Interviewer: The target is a SnoaL-like domain-containing protein, and the binder is a 71-residue minibinder.

Target sequence: MTVEKLNRQRVLHLLDTIAADDLEAALSCCTDDVDFLTHAPIDVLPHMGPRHGKQELREFWRTVQARYSETRYQVPQIVAEGDTVAAYLRVFFKKRSNERIIQVDMAVFYTFRGGQVAQIREIIDSYDLVQQVLEREIGPLIAGAGVEGV

Starting design: MDKEEVRRLVAAAKDSEDALELWERIRREAPGDSELANVFWDSLARRQAEDPNWVDADDRGSEYYRRRRRR

Co-folded model of the target and the binder:
Amino acid sequence: MTVEKLNRQRVLHLLDTIAADDLEAALSCCTDDVDFLTHAPIDVLPHMGPRHGKQELREFWRTVQARYSETRYQVPQIVAEGDTVAAYLRVFFKKRSNERIIQVDMAVFYTFRGGQVAQIREIIDSYDLVQQVLEREIGPLIAGAGVEGV
Amino acid sequence: MDKEEVRRLVAAAKDSEDALELWERIRREAPGDSELANVFWDSLARRQAEDPNWVDADDRGSEYYRRRRRR
């Protein structure tokens, strides 16, 4: 109950630190052995594979910083039960390459150990993400391939 | 409220309810002070690491938290 409220607040703080590019503050929210996975096609987005421990997670967040000049979060819903926080996030990334804004929705599950985040699981609308990152619509490509015999 | 006061208050917190009240006070009195927020959460994490049962203090009678063991 009160611990669940603290856990929700720590997740909100974690998101704030990432949005502020304060990666050491973000990492201090996590256990040393934090386990991170975001579900994305790594053959298209190779930086999005699993990460284990603070060093690998730091490298992931640095890669995101290198690609995007701004990160902003909206949190339409956040719930906590026991050691788990689940959040519905709307994330906005500004591409450094061309200033376009990527908007992606995701569900993220945070598992706590001793008041710190020990596991992060991100489930992303990866179809939408890939289209926006590559600036290509996949639907027409698939339809053309099926109709035209690629 | 400054960083040393936050560290002291977190160290003196009896349970998670004291910690949550302090956090809400920081949000009211120093909104947007990211350095102070970081000090609060860093201090709380250190305290929780020193006393693994501190996280469960406000729910001592709760079977739910006792059953969700961690290593």

How does the binder sit?

Designer: Mainly on its second and third helices. Binder L20 rests against target T2, K5 and L6, and binder W41 against target L6, Q9, R10 and H13. The binder's W23 and R27 hydrogen-bond to target Q9, and its N38 to target H13 and D22. All structures and effects here come from computation, not experiment.

Interviewer: The first mutant has S to Y at position 16, W to D at 41 and R to W at 70. Binder S16 grazes target T2, V3 and L6, W41 is central, and R70 has no steady contact. What happens?

Designer: Predicted affinity decreases sharply, and no reliable pose emerges. Replacing a large buried ring with a small charged group is a likely cause, though the three mutations can't be separated.

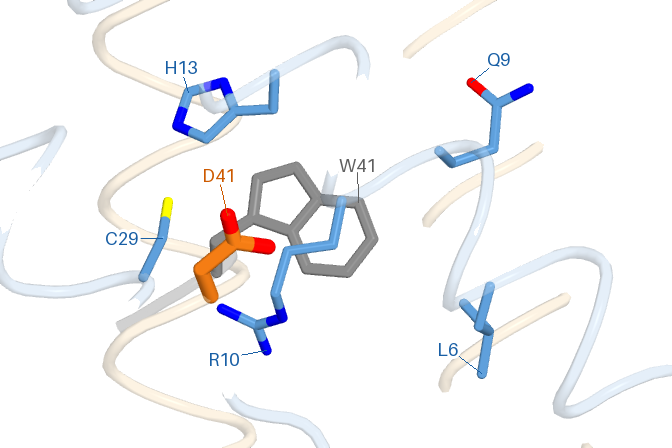
W to D at position 41, overlaid on the earlier pose near target L6, Q9, R10 and H13, with the old side chain gray, the new one orange and target residues blue. Dashes in these pictures mark polar contacts in a single prediction; a bond that most other predictions lack is treated as absent in the text.

Interviewer: What about S to R at position 16, on that same edge, with Y to I at 65, which is off the interface?

Designer: The modelled interface deteriorates badly, again without a trustworthy pose. A long, charged arginine may suit the nonpolar target V3 and L6 poorly, but isoleucine could also disturb the binder's fourth helix.

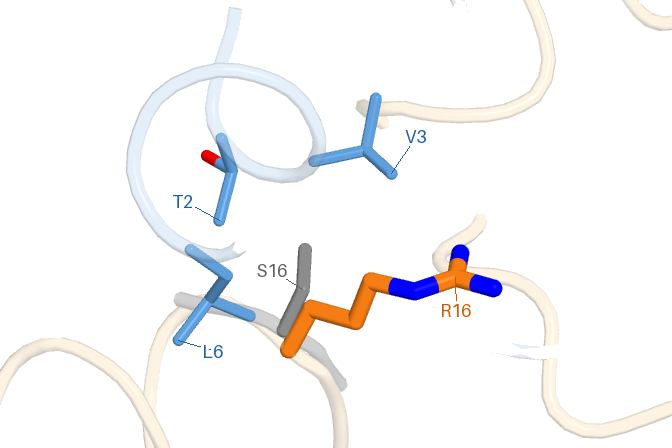
S to R at position 16, by target T2, V3 and L6.

Interviewer: Next is R to V at position 27 and Y to F at 65. Only R27 engages the target, through its bond to Q9.

Designer: The predicted effect is negative. Neither new residue makes steady contact. Valine is short and has no side-chain donor, so the lost hydrogen bond is a plausible reason.

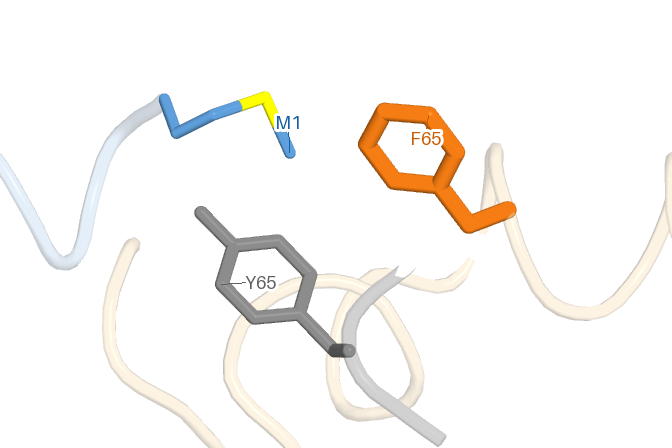
Y to F at position 65, with the old binder overlaid on the new pose and target M1 drawn.

Interviewer: Now E to D at position 17, S to L at 34 and W to D at 54. Binder E17 brushes target T2, and the others have no lasting contact.

Designer: Predicted affinity increases, and this becomes the parent sequence. The pose shifts, and binder D17 packs against target T2 and hydrogen-bonds to it. Binder L34 lightly meets target H13, D16, T17 and A20, while D54 stays clear. The shorter acid and added nonpolar surface may both contribute.

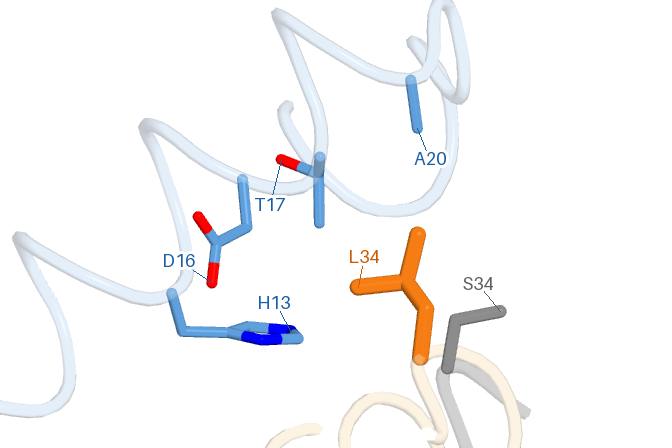
S to L at position 34, by target H13, D16, T17 and A20.

Interviewer: On that parent, take L to F at position 44 and D to F at 58. L44 just reaches target R10, and D58 is in a loop without steady contact.

Designer: This is expected to hurt a great deal. F44 still only grazes R10, and F58 finds no partner. As the binder moves, its Q48 bonds to the backbone of target G114, but its A45 leaves target Q116. Those changes don't explain so large a drop.

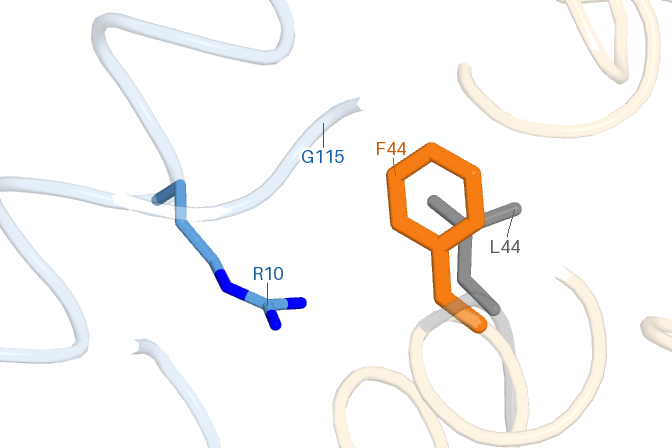
L to F at position 44, by target R10 and G115.

Interviewer: And W to K at position 23 with A to L at 45? The tryptophan packs against and bonds to target Q9, and the alanine lies on target Q116.

Designer: The modelled interface deteriorates. K23 hardly reaches Q9, and in the shifted pose binder D17 stops packing against target T2. L45 covers both G115 and Q116 of the target, but a flexible lysine probably can't replace a ring that offers both surface and a donor.

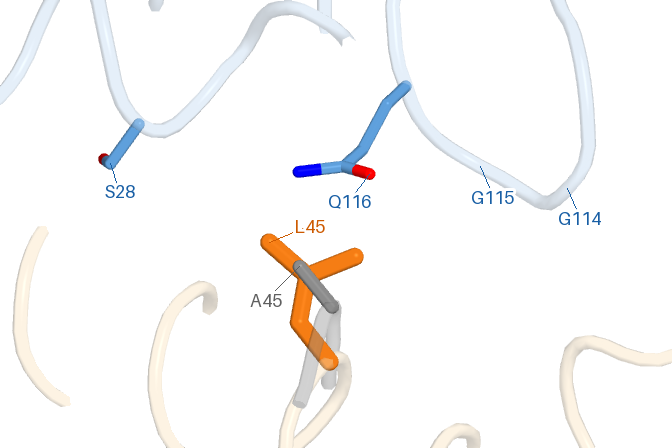
A to L at position 45, by target S28, G114, G115 and Q116.

Interviewer: Consider D to N at position 42, which skims target S28, and D to L at 51, a loop position off the interface.

Designer: The predicted effect is positive, so both mutations enter the parent sequence. N42 hydrogen-bonds to S28, while L51 makes no steady contact. The pose adjusts, and binder N38 loses its bond to target D22. A neutral amide that can both donate and accept may suit S28, though removing two negative charges could also matter.

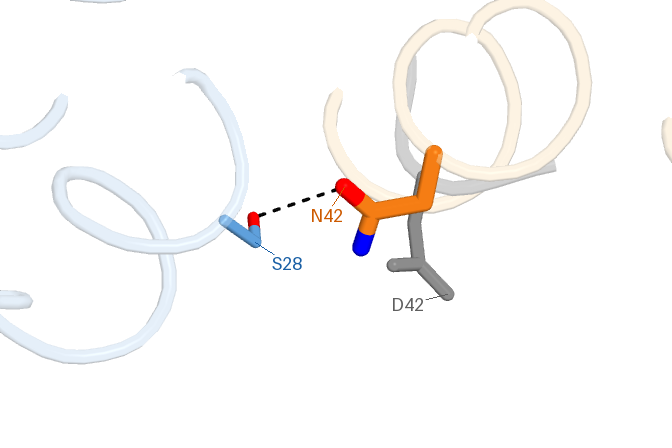
D to N at position 42, by target S28.

Interviewer: What of L to M at position 20 and Q to N at 48? L20 sits on target T2, K5 and L6, and Q48 brushes target G114 and G115.

Designer: Predicted affinity decreases. The pose shifts, with M20 keeping the same partners and the shorter N48 grazing only G114. Methionine's flexibility may cost something, but the contacts give no clear explanation.

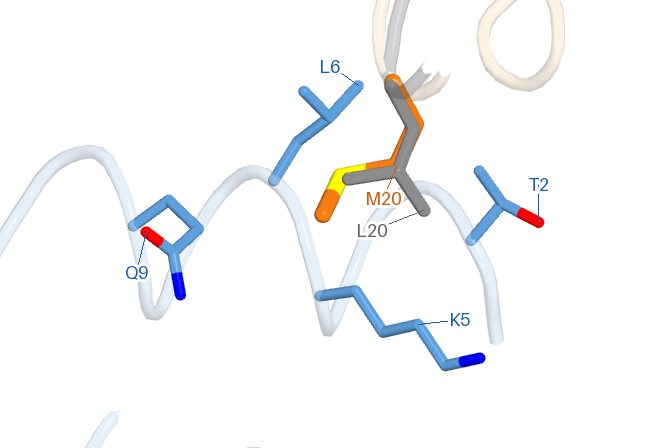
L to M at position 20, by target T2, K5, L6 and Q9.

Interviewer: Then N to V at position 38 and W to Y at 41. N38 bonds to target H13. W41 covers target L6, Q9, R10 and H13, with a backbone hydrogen bond to R10.

Designer: The pair is expected to hurt. V38 trades its bond for packing against target A25, and Y41 keeps only packing with R10 and H13. The binder moves, and its L34, N42 and A45 lose their hold on target T17, S28 and Q116, respectively. Changing both central residues seems to loosen the whole helix.

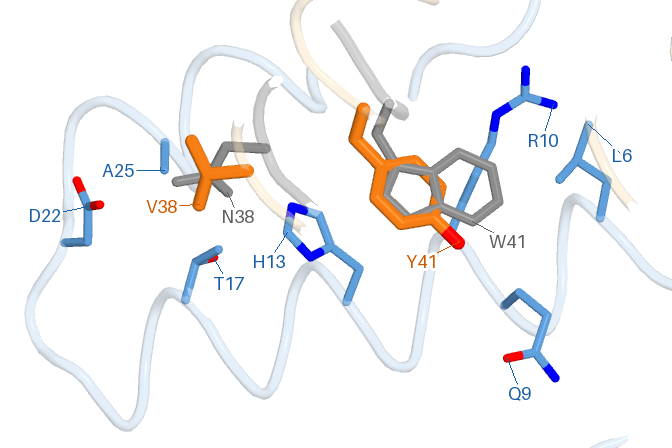
W to Y at position 41 and N to V at 38, by target L6, Q9, R10, H13 and A25.

Interviewer: In the fourth helix, how about Y to H at position 64 and R to L at 68? Neither has steady target contact in this parent.

Designer: Predicted affinity is essentially unchanged, and the parent stays. The pose shifts, but both new residues remain off the interface, which probably explains the tolerance.

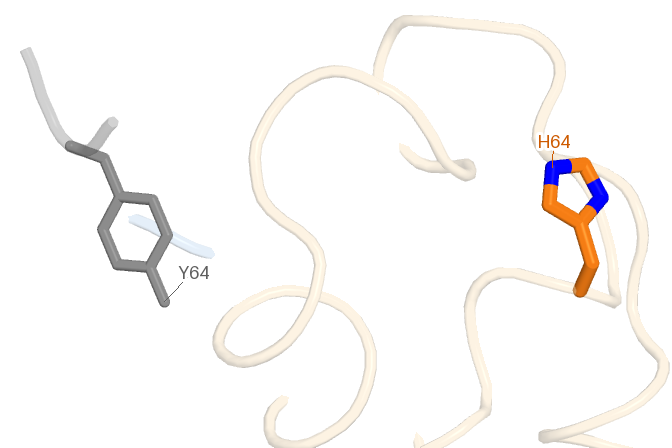
Y to H at position 64, with the old binder overlaid on the new pose and no target residue near enough to draw.

Interviewer: Take L to E at position 34 with N to S at 38. L34 now packs against target T17, and N38 bonds to target H13.

Designer: The predicted effect is strongly negative. E34 puts a negative charge beside target D16, and S38 only skims target H13, T17 and A25. Repulsion between the acids, in place of nonpolar packing, is the likely problem.

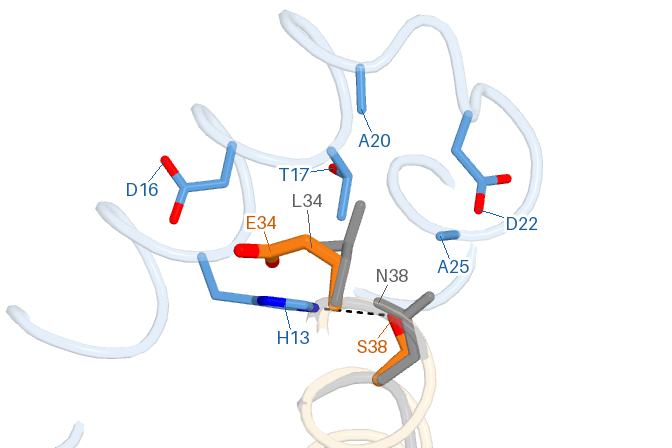
L to E at position 34 and N to S at 38, by target H13, D16, T17 and A25.

Interviewer: What about R to S at position 27 and Q to M at 48? In this parent, R27 only brushes target Q9, as Q48 does target G114 and G115.

Designer: The modelled interface deteriorates. S27 loses touch with the target, although M48 packs against both glycines and, with a shift in pose, binder N38 regains target D22. The arginine may matter more than its light contact suggests.

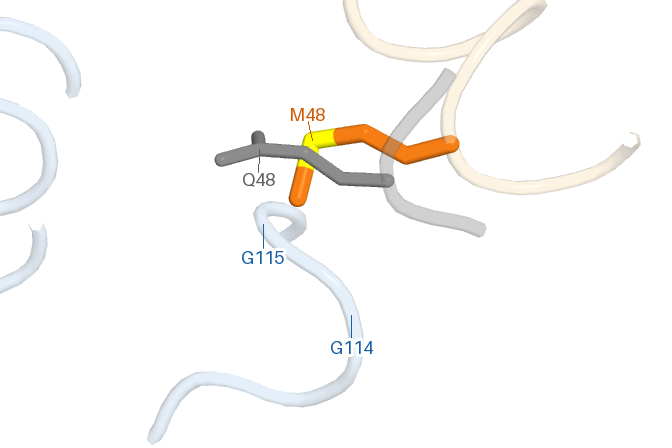
Q to M at position 48, by target G114 and G115.

Interviewer: Suppose it's R to H at position 27 and N to L at 38, the residues facing target Q9 and H13.

Designer: Predicted affinity decreases. H27 makes no steady contact, while L38 packs against target H13 and A25 without a hydrogen bond. As with valine at 38, nonpolar packing may be a poor substitute for that bond, though neither mutation is isolated.

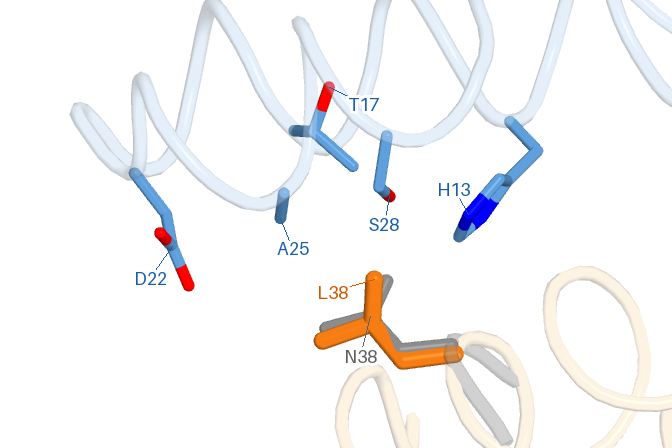
N to L at position 38, by target H13, T17, D22, A25 and S28.

Interviewer: Next, S to L at position 16 and N to S at 38. Binder S16 currently lies against target T2, and N38 bonds to target H13.

Designer: The modelled interface improves, making this the parent sequence. Binder L16 packs against target V3 and L6, a nonpolar patch that plausibly suits leucine better than the tyrosine or arginine tried earlier. S38 keeps the bond to H13 this time, which points toward E34 as the trouble in the earlier mutant with S38.

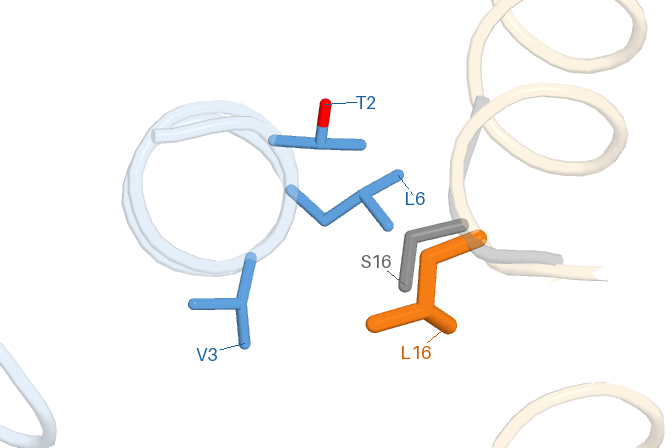
S to L at position 16, by target T2, V3 and L6.

Interviewer: And S to A at position 43 with E to P at 63, neither in steady contact?

Designer: The predicted effect is neutral, so neither is kept. Both stay off the interface. A shift lets binder Q48 bond to target R10 and binder V55 pack against target V3, with no evident net gain.

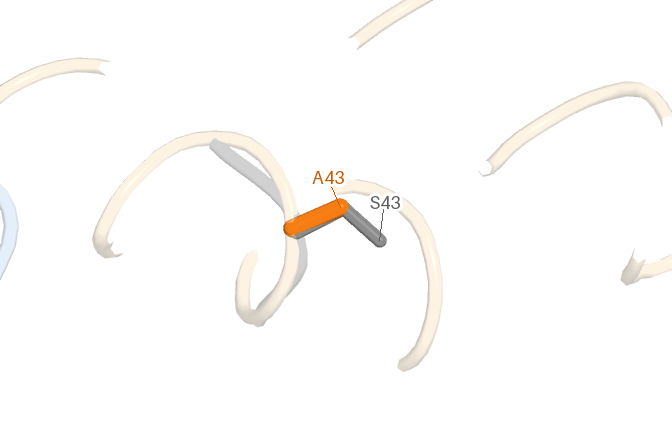
S to A at position 43, with no target residue near enough to draw.

Interviewer: Now W to N at position 23 and W to V at 41. W23 holds target Q9, and W41 spans target L6, Q9, R10 and H13.

Designer: Predicted affinity decreases steeply, and no dependable pose remains. Such small side chains presumably can't fill the space both rings occupy along the target helix.

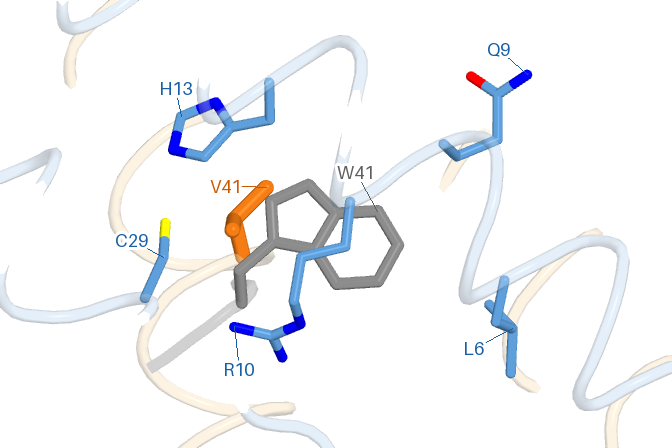
W to V at position 41, overlaid on the earlier pose near target L6, Q9, R10 and H13.

Interviewer: What about W to F at position 41, in that same central spot, with D to M at 59, off the interface?

Designer: The modelled interface holds about level, and the parent stays. F41 packs against target Q9, R10 and H13, and M59 has no steady contact. F41 lacks the L6 contact and the backbone bond, but the pose shifts and binder F40 picks up target L6. A nonpolar ring with a neighbour's help seems sufficient.

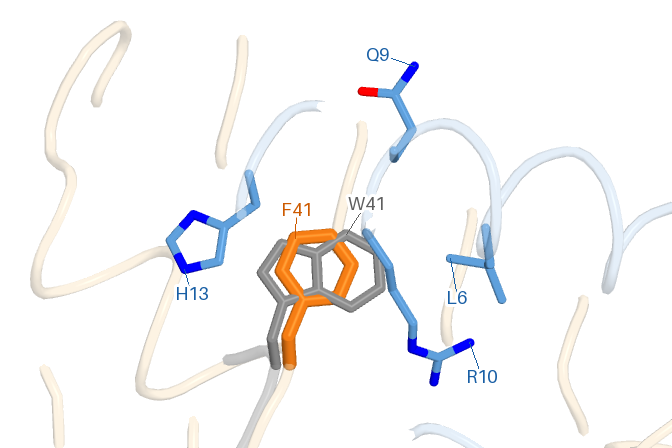
W to F at position 41, by target L6, Q9, R10 and H13.

Interviewer: Take L to I at position 20, N to S at 42 and N to H at 53. L20 covers target T2, K5 and L6, N42 bonds to target S28, and N53 has no steady partner.

Designer: These are expected to hurt. I20 keeps the same partners and H53 stays clear, but S42 loses S28. Binder Q48 gains a bond to target R10 as the pose moves. Serine may be too short at 42, and isoleucine's branching may fit the helix less well.

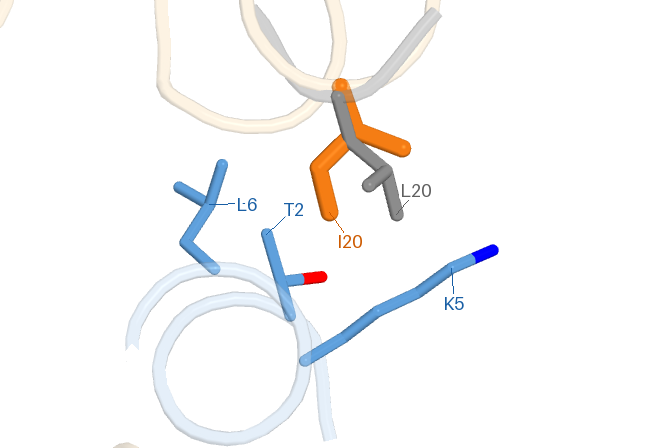
L to I at position 20, by target T2, K5 and L6.

Interviewer: What about A to L at position 13, G to N at 61 and Y to A at 64? None of these binder residues steadily touches the target.

Designer: Predicted affinity stays about the same, and so does the parent sequence. All three remain off the interface. Binder Q48 gains a bond to target R10 while binder A45 loses target Q116, changes that may offset each other.

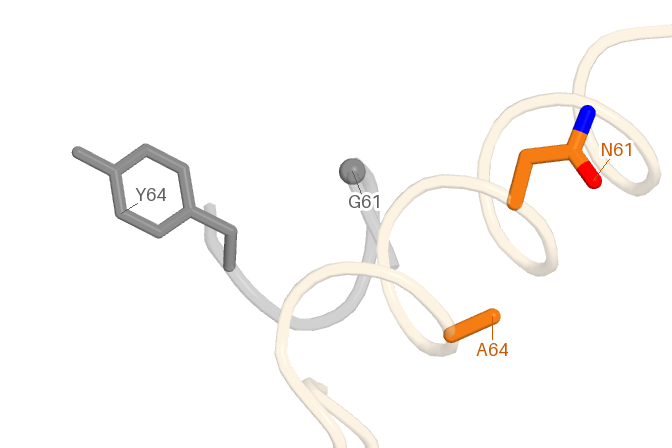
G to N at position 61 and Y to A at 64, with the old binder overlaid on the new pose and no target residue near enough to draw.

Interviewer: Which design comes out best overall?

Designer: The parent sequence carrying L16, D17, L34, S38, N42, L51 and D54. Its modelled interface is confident and far better than the starting one.

Final design: MDKEEVRRLVAAAKDLDDALELWERIRREAPGDLELASVFWNSLARRQAELPNDVDADDRGSEYYRRRRRR

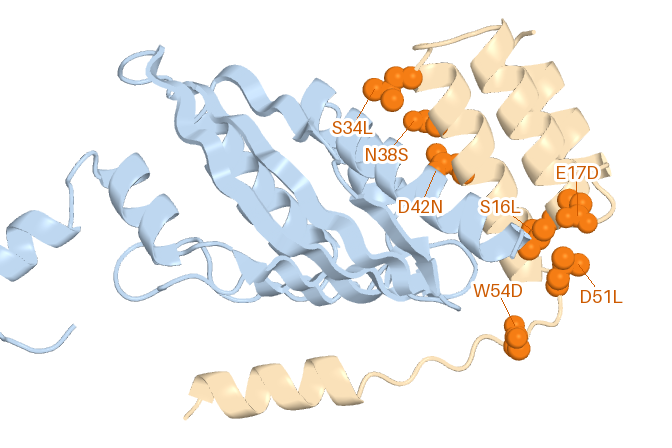
The whole final complex, with the target pale blue, the binder pale orange and side chains that differ from the start as orange spheres.

Interviewer: So what does this target want from a binder?

Designer: The predictions favor nonpolar cover along the target's first helix. That means leucines at binder positions 16, 20 and 44 around target L6, another at 34 against target H13, D16 and T17, and tryptophan or phenylalanine at 41.

Around that core, they favor hydrogen bonds from binder D17 to target T2, W23 to Q9, S38 or N38 to H13, and N42 to S28. Binder A45 rests on target Q116, and R27 seems worth keeping, since every mutant replacing it fares worse.

They disfavor an acid at binder position 34, beside target D16, and small residues in place of the two interface tryptophans. Mutants with bulky polar residues at 16, nonpolar ones at 38 or phenylalanine at 44 also fare poorly. Since the mutations all come in groups, each single-position preference remains an inference.